Designing a nanobody against an IS30 family transposase

The target is an IS30 family transposase from an unclassified Cryobacterium, possibly just one domain of it: MKDRPAEADDRQTPGHWAGDMIVGRYSASHIVTLVERHSRLLIAIPLPLGAKSERVIAALIDVFNKLPEPLRRTSTWDRGTEMVRHADFTAATGVPVFFCEAYSPWQRGTNENTNGLLRQYLPKSTDLNLTSATRLEEIVTELNDRPRRALKWQTPHEVYNAAVLASTA

The starting nanobody, numbered sequentially along its chain: QVQLVESGGGLVQAGGSLRLSCAASGFSSSAFTSYWYRQAPGKEREWVAAIRSRSGKTEYADSVKGRFTISRDNAKNTVYLQMNSLKPEDTAVYYCYVINYLPYWGQGTQVTVSA

The two are predicted to dock like this:
């Protein structure tokens, strides 16, 4: 955590992602969440074949290689087994991975807020493998198009789009 | 399954016009922010134009303002890039890009502008 660029903490610089995982009923189904810390943009990655580390890393590599280059600067995670193969992720994407310190809950705030919003649609009793791609798209679109007080009543999509336009022109 | 398919590229002489299409399939939503990017040989992929999901607001890179127009037909889930007054420096592979709950890229279409 001490080696993470200071800009990743200030939420003013695009391209710094916070990663987490939500688990469904009996911890038997999983969705990886990525939240862009500047815009609050949510990406949700279903894991229908399970959450073994190699599958999580493969899914993350696929998604990060599809992000515009200026918007894939860092990825921050809780200490967890899902990211035990983080070196493979960094080798494949060029994106450094940082881990939250155990006693620093403020480092996790963005994911906790977004996971809380997502849980309103996908309670812990949900079998996430039965959540259709259509339903997941509807939920994530609603969250990304919701005006946020923290964004001066802009939406996550609007702030993300402005960052894309500013950083890659 | 989700796909973005670009079409309309080709060879054109400087000063000419082309219209690119990006047909989206497999999405449940008909409107999302769409971008056009381009990549010339040996260069990084760069943003060209965007059309926003709900407002329909359009935005352009300075290098193409006044010459290119992005538009969208929500009924066909298709985004267009009308390219006028083409220059040799517009030669590139043109890609469409969208992000909803996941990022998606098309395969690209080649545009070649001869002097």
């Amino acid at each position: 955590m001490k080696d993470r660029p200071a800009e990743a903490d200030d939420r003013q610089t695009p391209g710094h992602w916070a990663g987490d995982m939500i688990v469904g009923r009996y911890s038997a189904s999983h969705i990886v969440t990525l939240v862009e810390r500047h815009s609050r943009l949510l990406i949700a990655i279903p894991l229908p074949l399970g959450a073994k580390s190699e599958r999580v890393i493969a899914a993350l590599i696929d998604v990060f290689n599809k992000l515009p280059e200026p918007l894939r600067r860092t990825s921050t995670w809780d200490r967890g087994t899902e990211m035990v193969r983080h070196a493979d992720f960094t080798a494949a994407t060029g994106v450094p991975v940082f881990f939250c310190e155990a006693y620093s809950p403020w480092q996790r705030g963005t994911n906790e807020n977004t996971n809380g919003l997502l849980r309103q649609y996908l309670p812990k009793s949900t079998d996430l493998n039965l959540t259709s791609a259509t339903r997941l798209e509807e939920i994530v679109t609603e969250l990304n198009d919701r005006p946020r007080r923290a964004l001066k009543w802009q939406t996550p999509h609007e702030v993300y789009n402005a960052a894309v336009l500013a950083s890659t022109a | 399954q989700v796909q973005l398919v670009e079409s309309g590229g080709g060879l054109v002489q400087a000063g000419g016009s082309l219209r690119l299409s990006c047909a989206a399939s497999g999405f449940s939503s008909s409107a999302f922010t769409s971008y056009w990017y381009r990549q010339a040989p040996g260069k990084e992929r760069e943003w060209v134009a965007a059309i926003r999901s709900r407002s329909g607001k359009t935005e352009y890179a300075d290098s193409v303002k006044g010459r290119f127009t992005i538009s969208r037909d929500n009924a066909k889930n298709t985004v267009y890039l009308q390219m006028n007054s083409l220059k040799p420096e517009d030669t590139a592979v043109y890609y469409c890009y969208v992000i909803n709950y996941l990022p998606y890229w098309g395969q690209g279409t080649q545009v070649t502008v001869s002097a």

All structures and binding effects here are predicted by computer, and none has been measured.

The first mutant, S28T in CDR1, ranks about level with the starting design. The binder's Ser28 rests against the target's Thr134 and hydrogen-bonds through its backbone to Glu137. Threonine keeps no stable contact and the nanobody sits differently, so the start remains the running best.

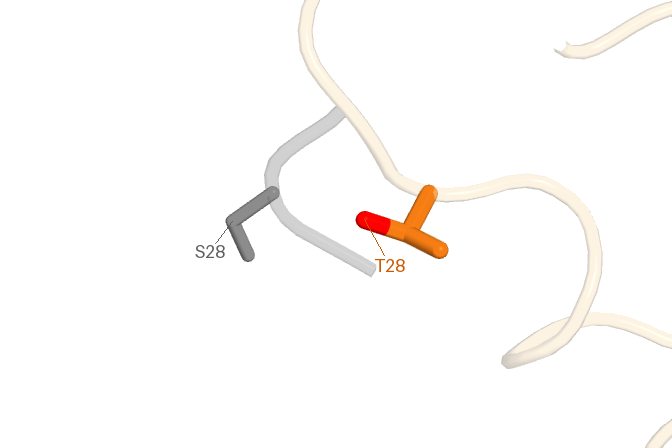
S28T, with the old side chain gray and the new one orange; target residues, blue in the close-ups, are too distant to appear here. Each close-up shows one of several predicted models, with close polar atoms joined by dashes; the discussion ignores those that don't recur across predictions.

With S28A and I99Y, the modelled interface deteriorates sharply, and no reliable binding position emerges. Ile99, in CDR3, normally nestles against the target's Leu41, Ile43 and Tyr160. Tyrosine may be too bulky and polar for that greasy patch, though the change at position 28 could contribute.

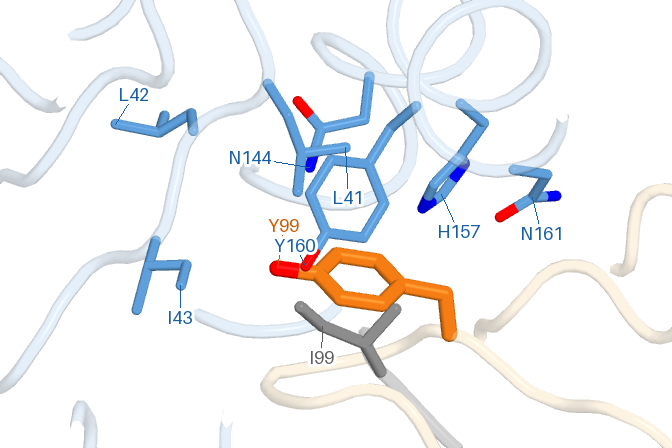
I99Y beside the target's Leu41, Ile43 and Tyr160.

S29G with Y101D ranks far lower and cannot be placed with confidence. The binder's Ser29 makes a backbone hydrogen bond to the target's Glu137. Tyr101, in CDR3, lies against the target's Leu136, Glu137 and Val140 and pairs its backbone with that of Ala44. Aspartate would give up the ring and bring a negative charge near Glu137, both plausible costs.

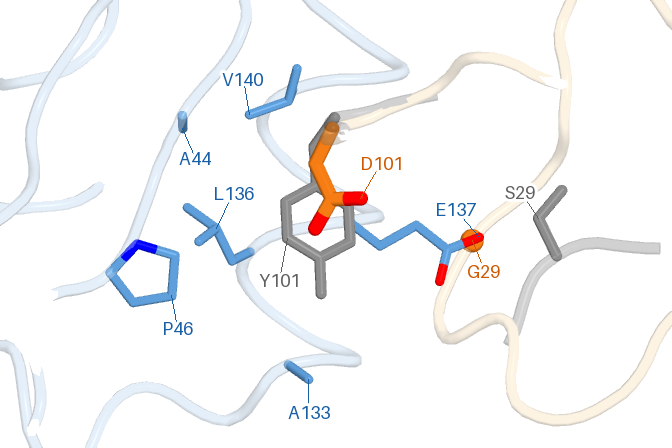
Y101D and S29G, overlaid on the earlier pose, with the target's Ala44, Leu136, Glu137 and Val140.

The double alanine mutant Y101A and P103A ranks lower. The nanobody shifts, and Ala101 meets the target's Ile43 and Tyr160 instead of its old partners. Pro103 had fitted against the target's Val63, Lys66 and Leu67, whereas alanine touches Pro68 and bonds to the Lys66 backbone. The binder's Ile99 also loses Leu41 and Ile43. New hydrogen bonds form elsewhere, but apparently do not repay the lost hydrophobic packing.

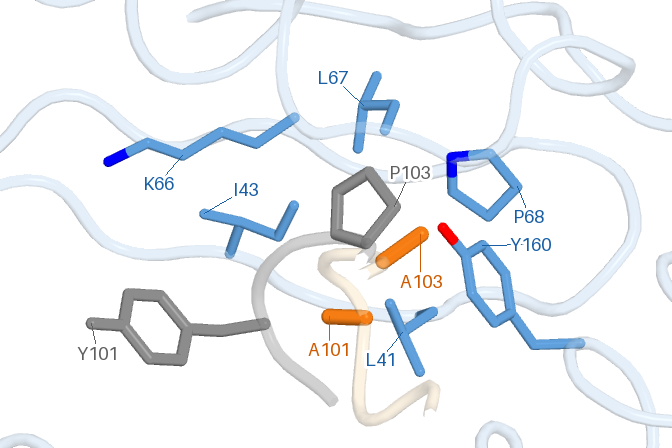
Y101A and P103A with the target's Ile43, Lys66, Pro68 and Tyr160.

Combining Y35L and L102M makes the modelled interface deteriorate badly, leaving the pose uncertain. Tyr35, in CDR1, hydrogen-bonds to the target's Asn161 and touches Val164, while Leu102, in CDR3, covers the target's Ile45. A leucine side chain cannot make that hydrogen bond, and flexible methionine may fit less snugly. Either could be responsible.

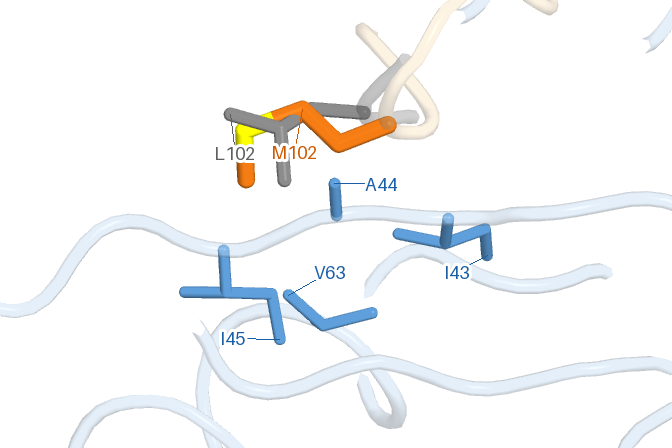
L102M near the target's Ile43, Ala44, Ile45 and Val63.

S28G plus Y97F ranks lower, again without a dependable pose. Tyr97, in CDR3, leans on the target's Pro68. Phenylalanine keeps the ring but drops the hydroxyl, and glycine may loosen CDR1 near the target's Glu137. This mutant cannot separate those effects.

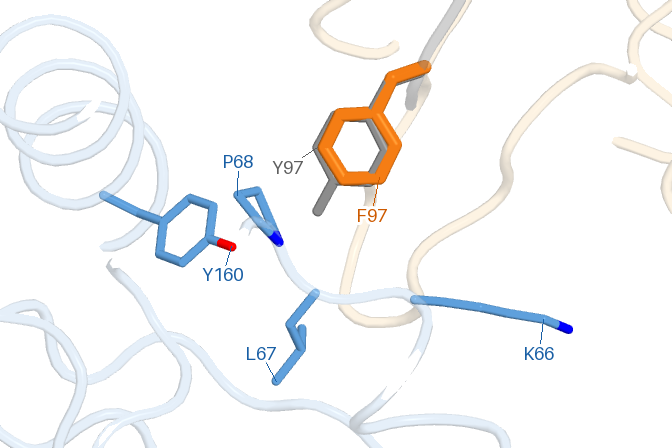
Y97F, overlaid on the earlier pose, with the target's Lys66, Leu67, Pro68 and Tyr160.

F27R and S28N, both in CDR1, leave the ranking essentially unchanged. Phe27 only grazes the target's Glu137, and arginine forms a salt bridge with it. Asn28, however, loses the serine's contacts with the target's Thr134 and Glu137, so gain and loss may cancel. Neither mutation is kept.

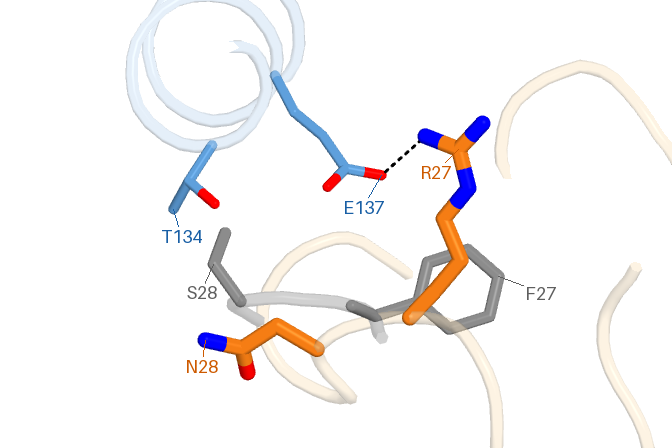
F27R and S28N near the target's Thr134 and Glu137.

Next, Y35L with Y97I ranks much lower, and the model finds no convincing placement. The binder gives up the tyrosines that meet the target's Asn161, Val164 and Pro68. Leucine and isoleucine are hydrophobic too, but they lack the reach, flat face and hydroxyl that may matter here.

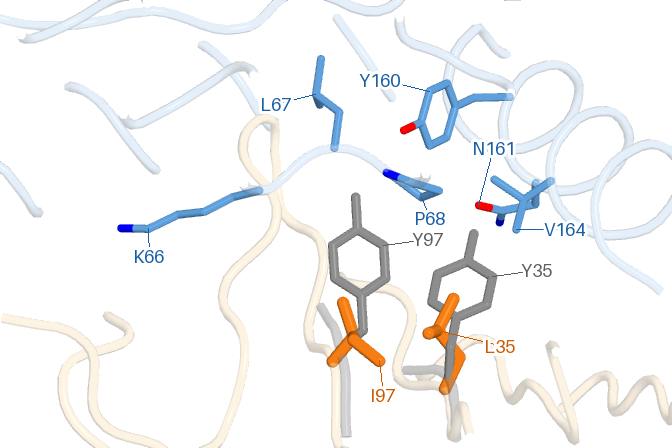
Y35L and Y97I, overlaid on the earlier pose, with the target's Pro68, Asn161 and Val164.

With A31R and F32Y in CDR1, the modelled interface improves. Neither original residue holds a lasting contact. Tyr32 now hydrogen-bonds to the target's Glu137 and Thr141 and lies against them and His157, while Arg31 only brushes Glu137 and Thr141. The binder's Ser28 loses its bond to Glu137. The contacts point to the new hydroxyl, which suits these polar helix residues, although the mutations are not tested separately. Both enter the running best.

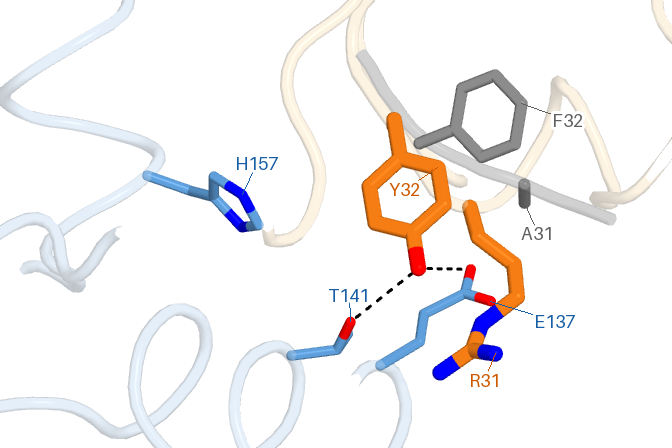
A31R and F32Y with the target's Glu137, Thr141 and His157.

A50V, in CDR2, ranks lower than this new running best. Ala50 sits at the edge of contact with the target's Leu165. Valine makes no stable contact and the pose changes, which suggests there is little room for a branched side chain.

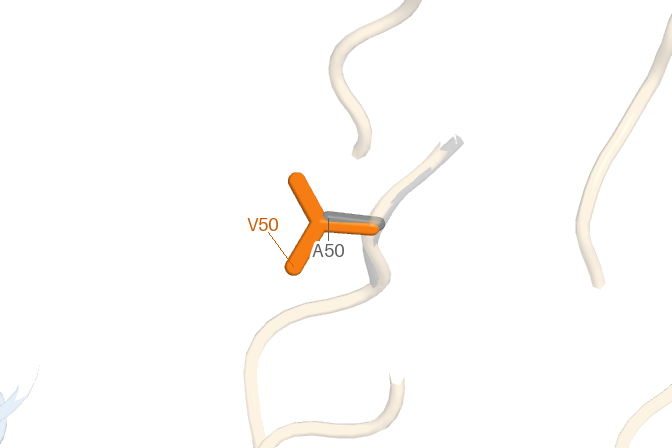
A50V, with no target residue near enough to be drawn.

When A50V is paired with I99M, the modelled interface deteriorates severely and no trustworthy pose remains. The drop is larger than for A50V alone, so methionine probably adds a cost. Its long, flexible chain may fill the space against the target's Leu41, Ile43 and Tyr160 less well than isoleucine.

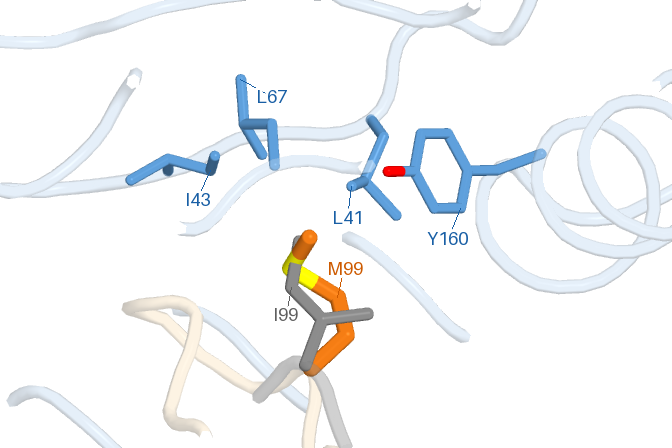
I99M among the target's Leu41, Ile43, Leu67 and Tyr160.

S28T together with S34I, both in CDR1, ranks higher. Thr28 restores the backbone hydrogen bond to the target's Glu137. The binder's Arg31 gains a salt bridge to the target's Asp145, and its Asn100 a hydrogen bond to Glu137. Ile34, like the serine before it, has no steady contact, so any effect is presumably indirect. S28T made no difference in the starting design, and credit here cannot be divided. Both mutations are carried forward.

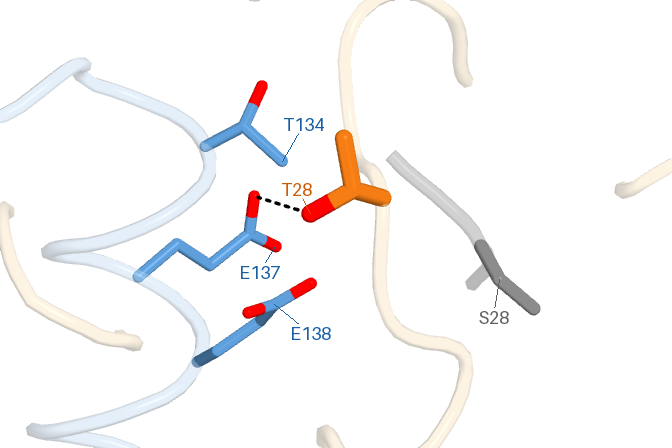
S28T beside the target's Thr134, Glu137 and Glu138.

The mutant carrying Y35K and Y101K ranks far lower, with no credible pose. Lysine at 101 might seem a match for the target's Glu137, but the binder's tyrosines also cover the target's Leu136, Val140 and Val164. Flexible, charged side chains are probably poor replacements on those hydrophobic surfaces.

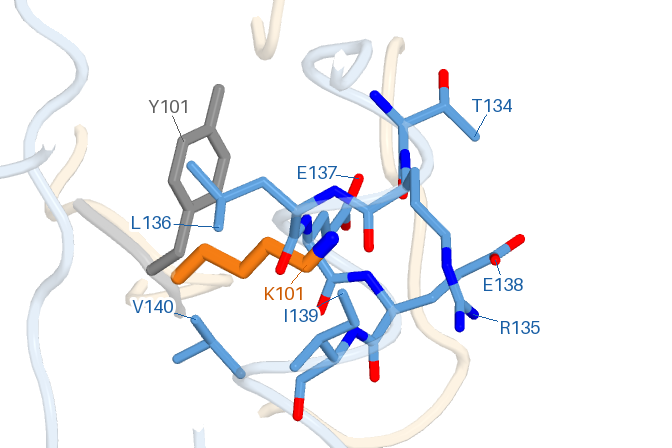
Y101K, overlaid on the earlier pose, with the target's Leu136, Glu137 and Val140.

T33N, a single change in CDR1, improves the modelled interface. Threonine's hydrogen bond to the target's His157 gives way to asparagine resting against Asn161. The binder's Tyr97 gains a hydrogen bond to the target's Tyr160, while Arg31 loses touch with Thr141 and Asp145. The mutation earns the credit and joins the running best, but this mixed exchange of contacts does not clearly explain why.

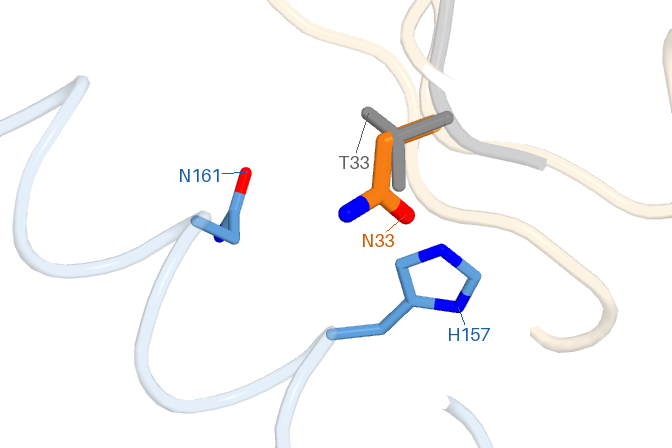
T33N with the target's His157 and Asn161.

E59L and Y101V together rank much lower. At position 59, in CDR2, leucine touches the target's Leu165 just as glutamate does. Val101 still meets the target's Leu136 and Glu137 but loses Val140 and the backbone bond to Ala44, and the binder's Tyr97 loses its bond to Tyr160. These losses may outweigh a new salt bridge between the binder's Arg52 and the target's Glu158.

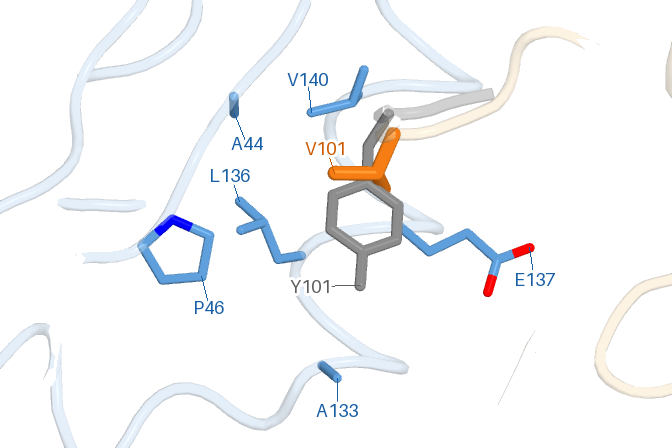
Y101V with the target's Ala44, Leu136, Glu137 and Val140.

The modelled interface deteriorates steeply with Y97S and I99L, and the binding position becomes doubtful. Serine is probably too short to reach the target's Pro68 and Tyr160 as Tyr97 does. Leucine matches isoleucine in size but branches differently, which could matter against the target's Leu41 and Ile43.

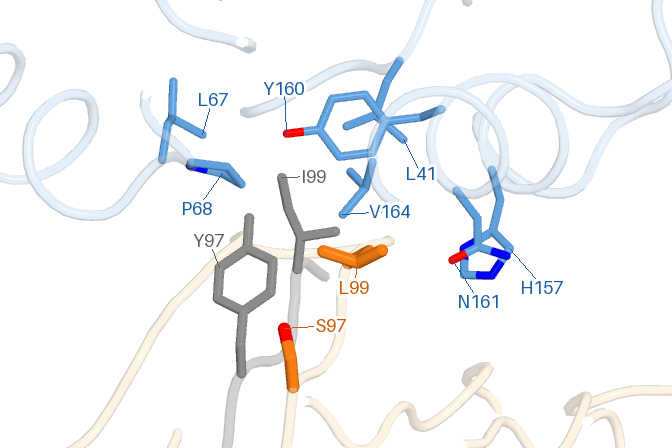
Y97S and I99L near the target's Leu41, Pro68 and Tyr160.

E59A with Y101F ranks far lower. Ala59 still touches the target's Leu165, and Phe101 keeps all the tyrosine's contacts, so the mutated sites do not explain the drop. Elsewhere, the binder's Tyr32 loses the target's Thr141 and His157, while Thr28 and Arg31 gain polar contacts with Glu137 and Asp145. Losing the Tyr101 hydroxyl or the Glu59 charge may matter, but the two cannot be told apart.

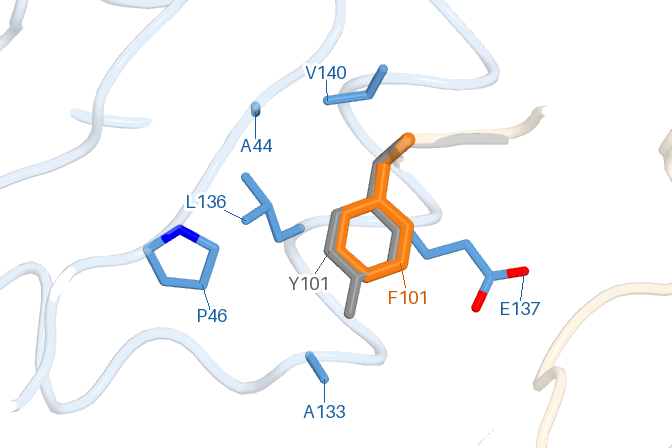
Y101F with the target's Ala44, Leu136, Glu137 and Val140.

Y101H plus P103R also ranks much lower, and its placement is unreliable. Histidine offers a smaller, more polar ring to the target's Leu136 and Val140. Arginine replaces a compact proline with a long, positive side chain beside the target's Val63, Leu67 and Lys66, itself positive. Both look like poor matches.

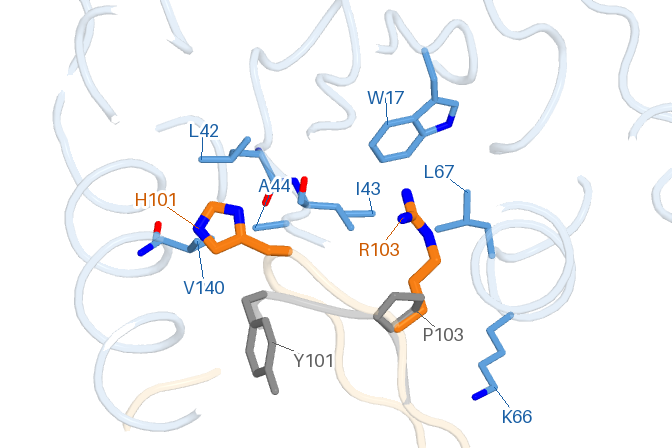
Y101H and P103R, overlaid on the earlier pose, with the target's Ala44, Lys66, Leu67 and Val140.

The overall best design carries S28T, A31R, F32Y, T33N and S34I, all in CDR1. It ranks far higher than the start, and its interface is predicted with confidence. Its sequence is: QVQLVESGGGLVQAGGSLRLSCAASGFTSSRYNIYWYRQAPGKEREWVAAIRSRSGKTEYADSVKGRFTISRDNAKNTVYLQMNSLKPEDTAVYYCYVINYLPYWGQGTQVTVSA

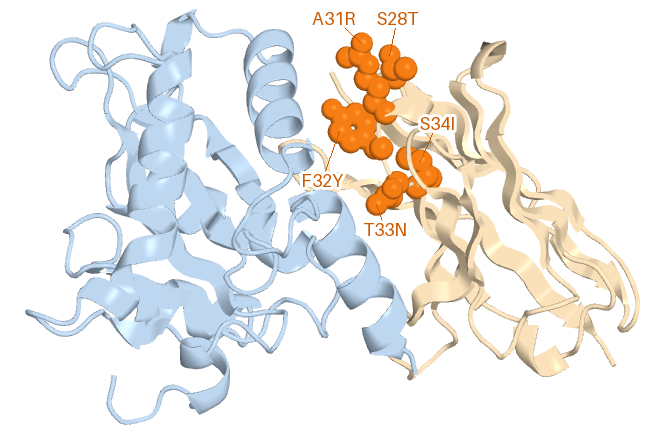
The final complex, with the target pale blue, the binder pale orange and the side chains that differ from the start as orange spheres.

The predictions favor a binder whose CDR3 covers the target's hydrophobic surface with closely fitting side chains. That means Ile99 against the target's Leu41, Ile43 and Tyr160, Leu102 against Ile45, and compact Pro103 against Val63, Lys66 and Leu67. Tyr101 lays its ring over the target's Leu136, Glu137 and Val140 while its backbone pairs with Ala44, and Tyr97 spans Pro68 and Tyr160.

Along the target's helices, the predictions favor CDR1 side chains that combine packing with polarity: Tyr32 at Glu137, Thr141 and His157, Asn33 at Asn161, and Tyr35 at Asn161 and Val164. Framework aromatics complete the modelled interface, with the binder's Tyr37 and Trp105 at the target's Lys66 to Pro68 stretch and Trp47 over Val164, Leu165 and Thr168. In CDR2, Arg54 forms a salt bridge with the target's Asp145, and Glu59 touches Leu165.

The predictions argue against branching at binder position 50, adding charge over the hydrophobic patches, and replacing Tyr35, Tyr97, Ile99, Tyr101 or Pro103, even conservatively. Most of those warnings come from double mutants, so the cost of each single change is uncertain. New salt bridges do not ensure a higher rank, and the predicted gains come from refining CDR1 while leaving CDR3 intact.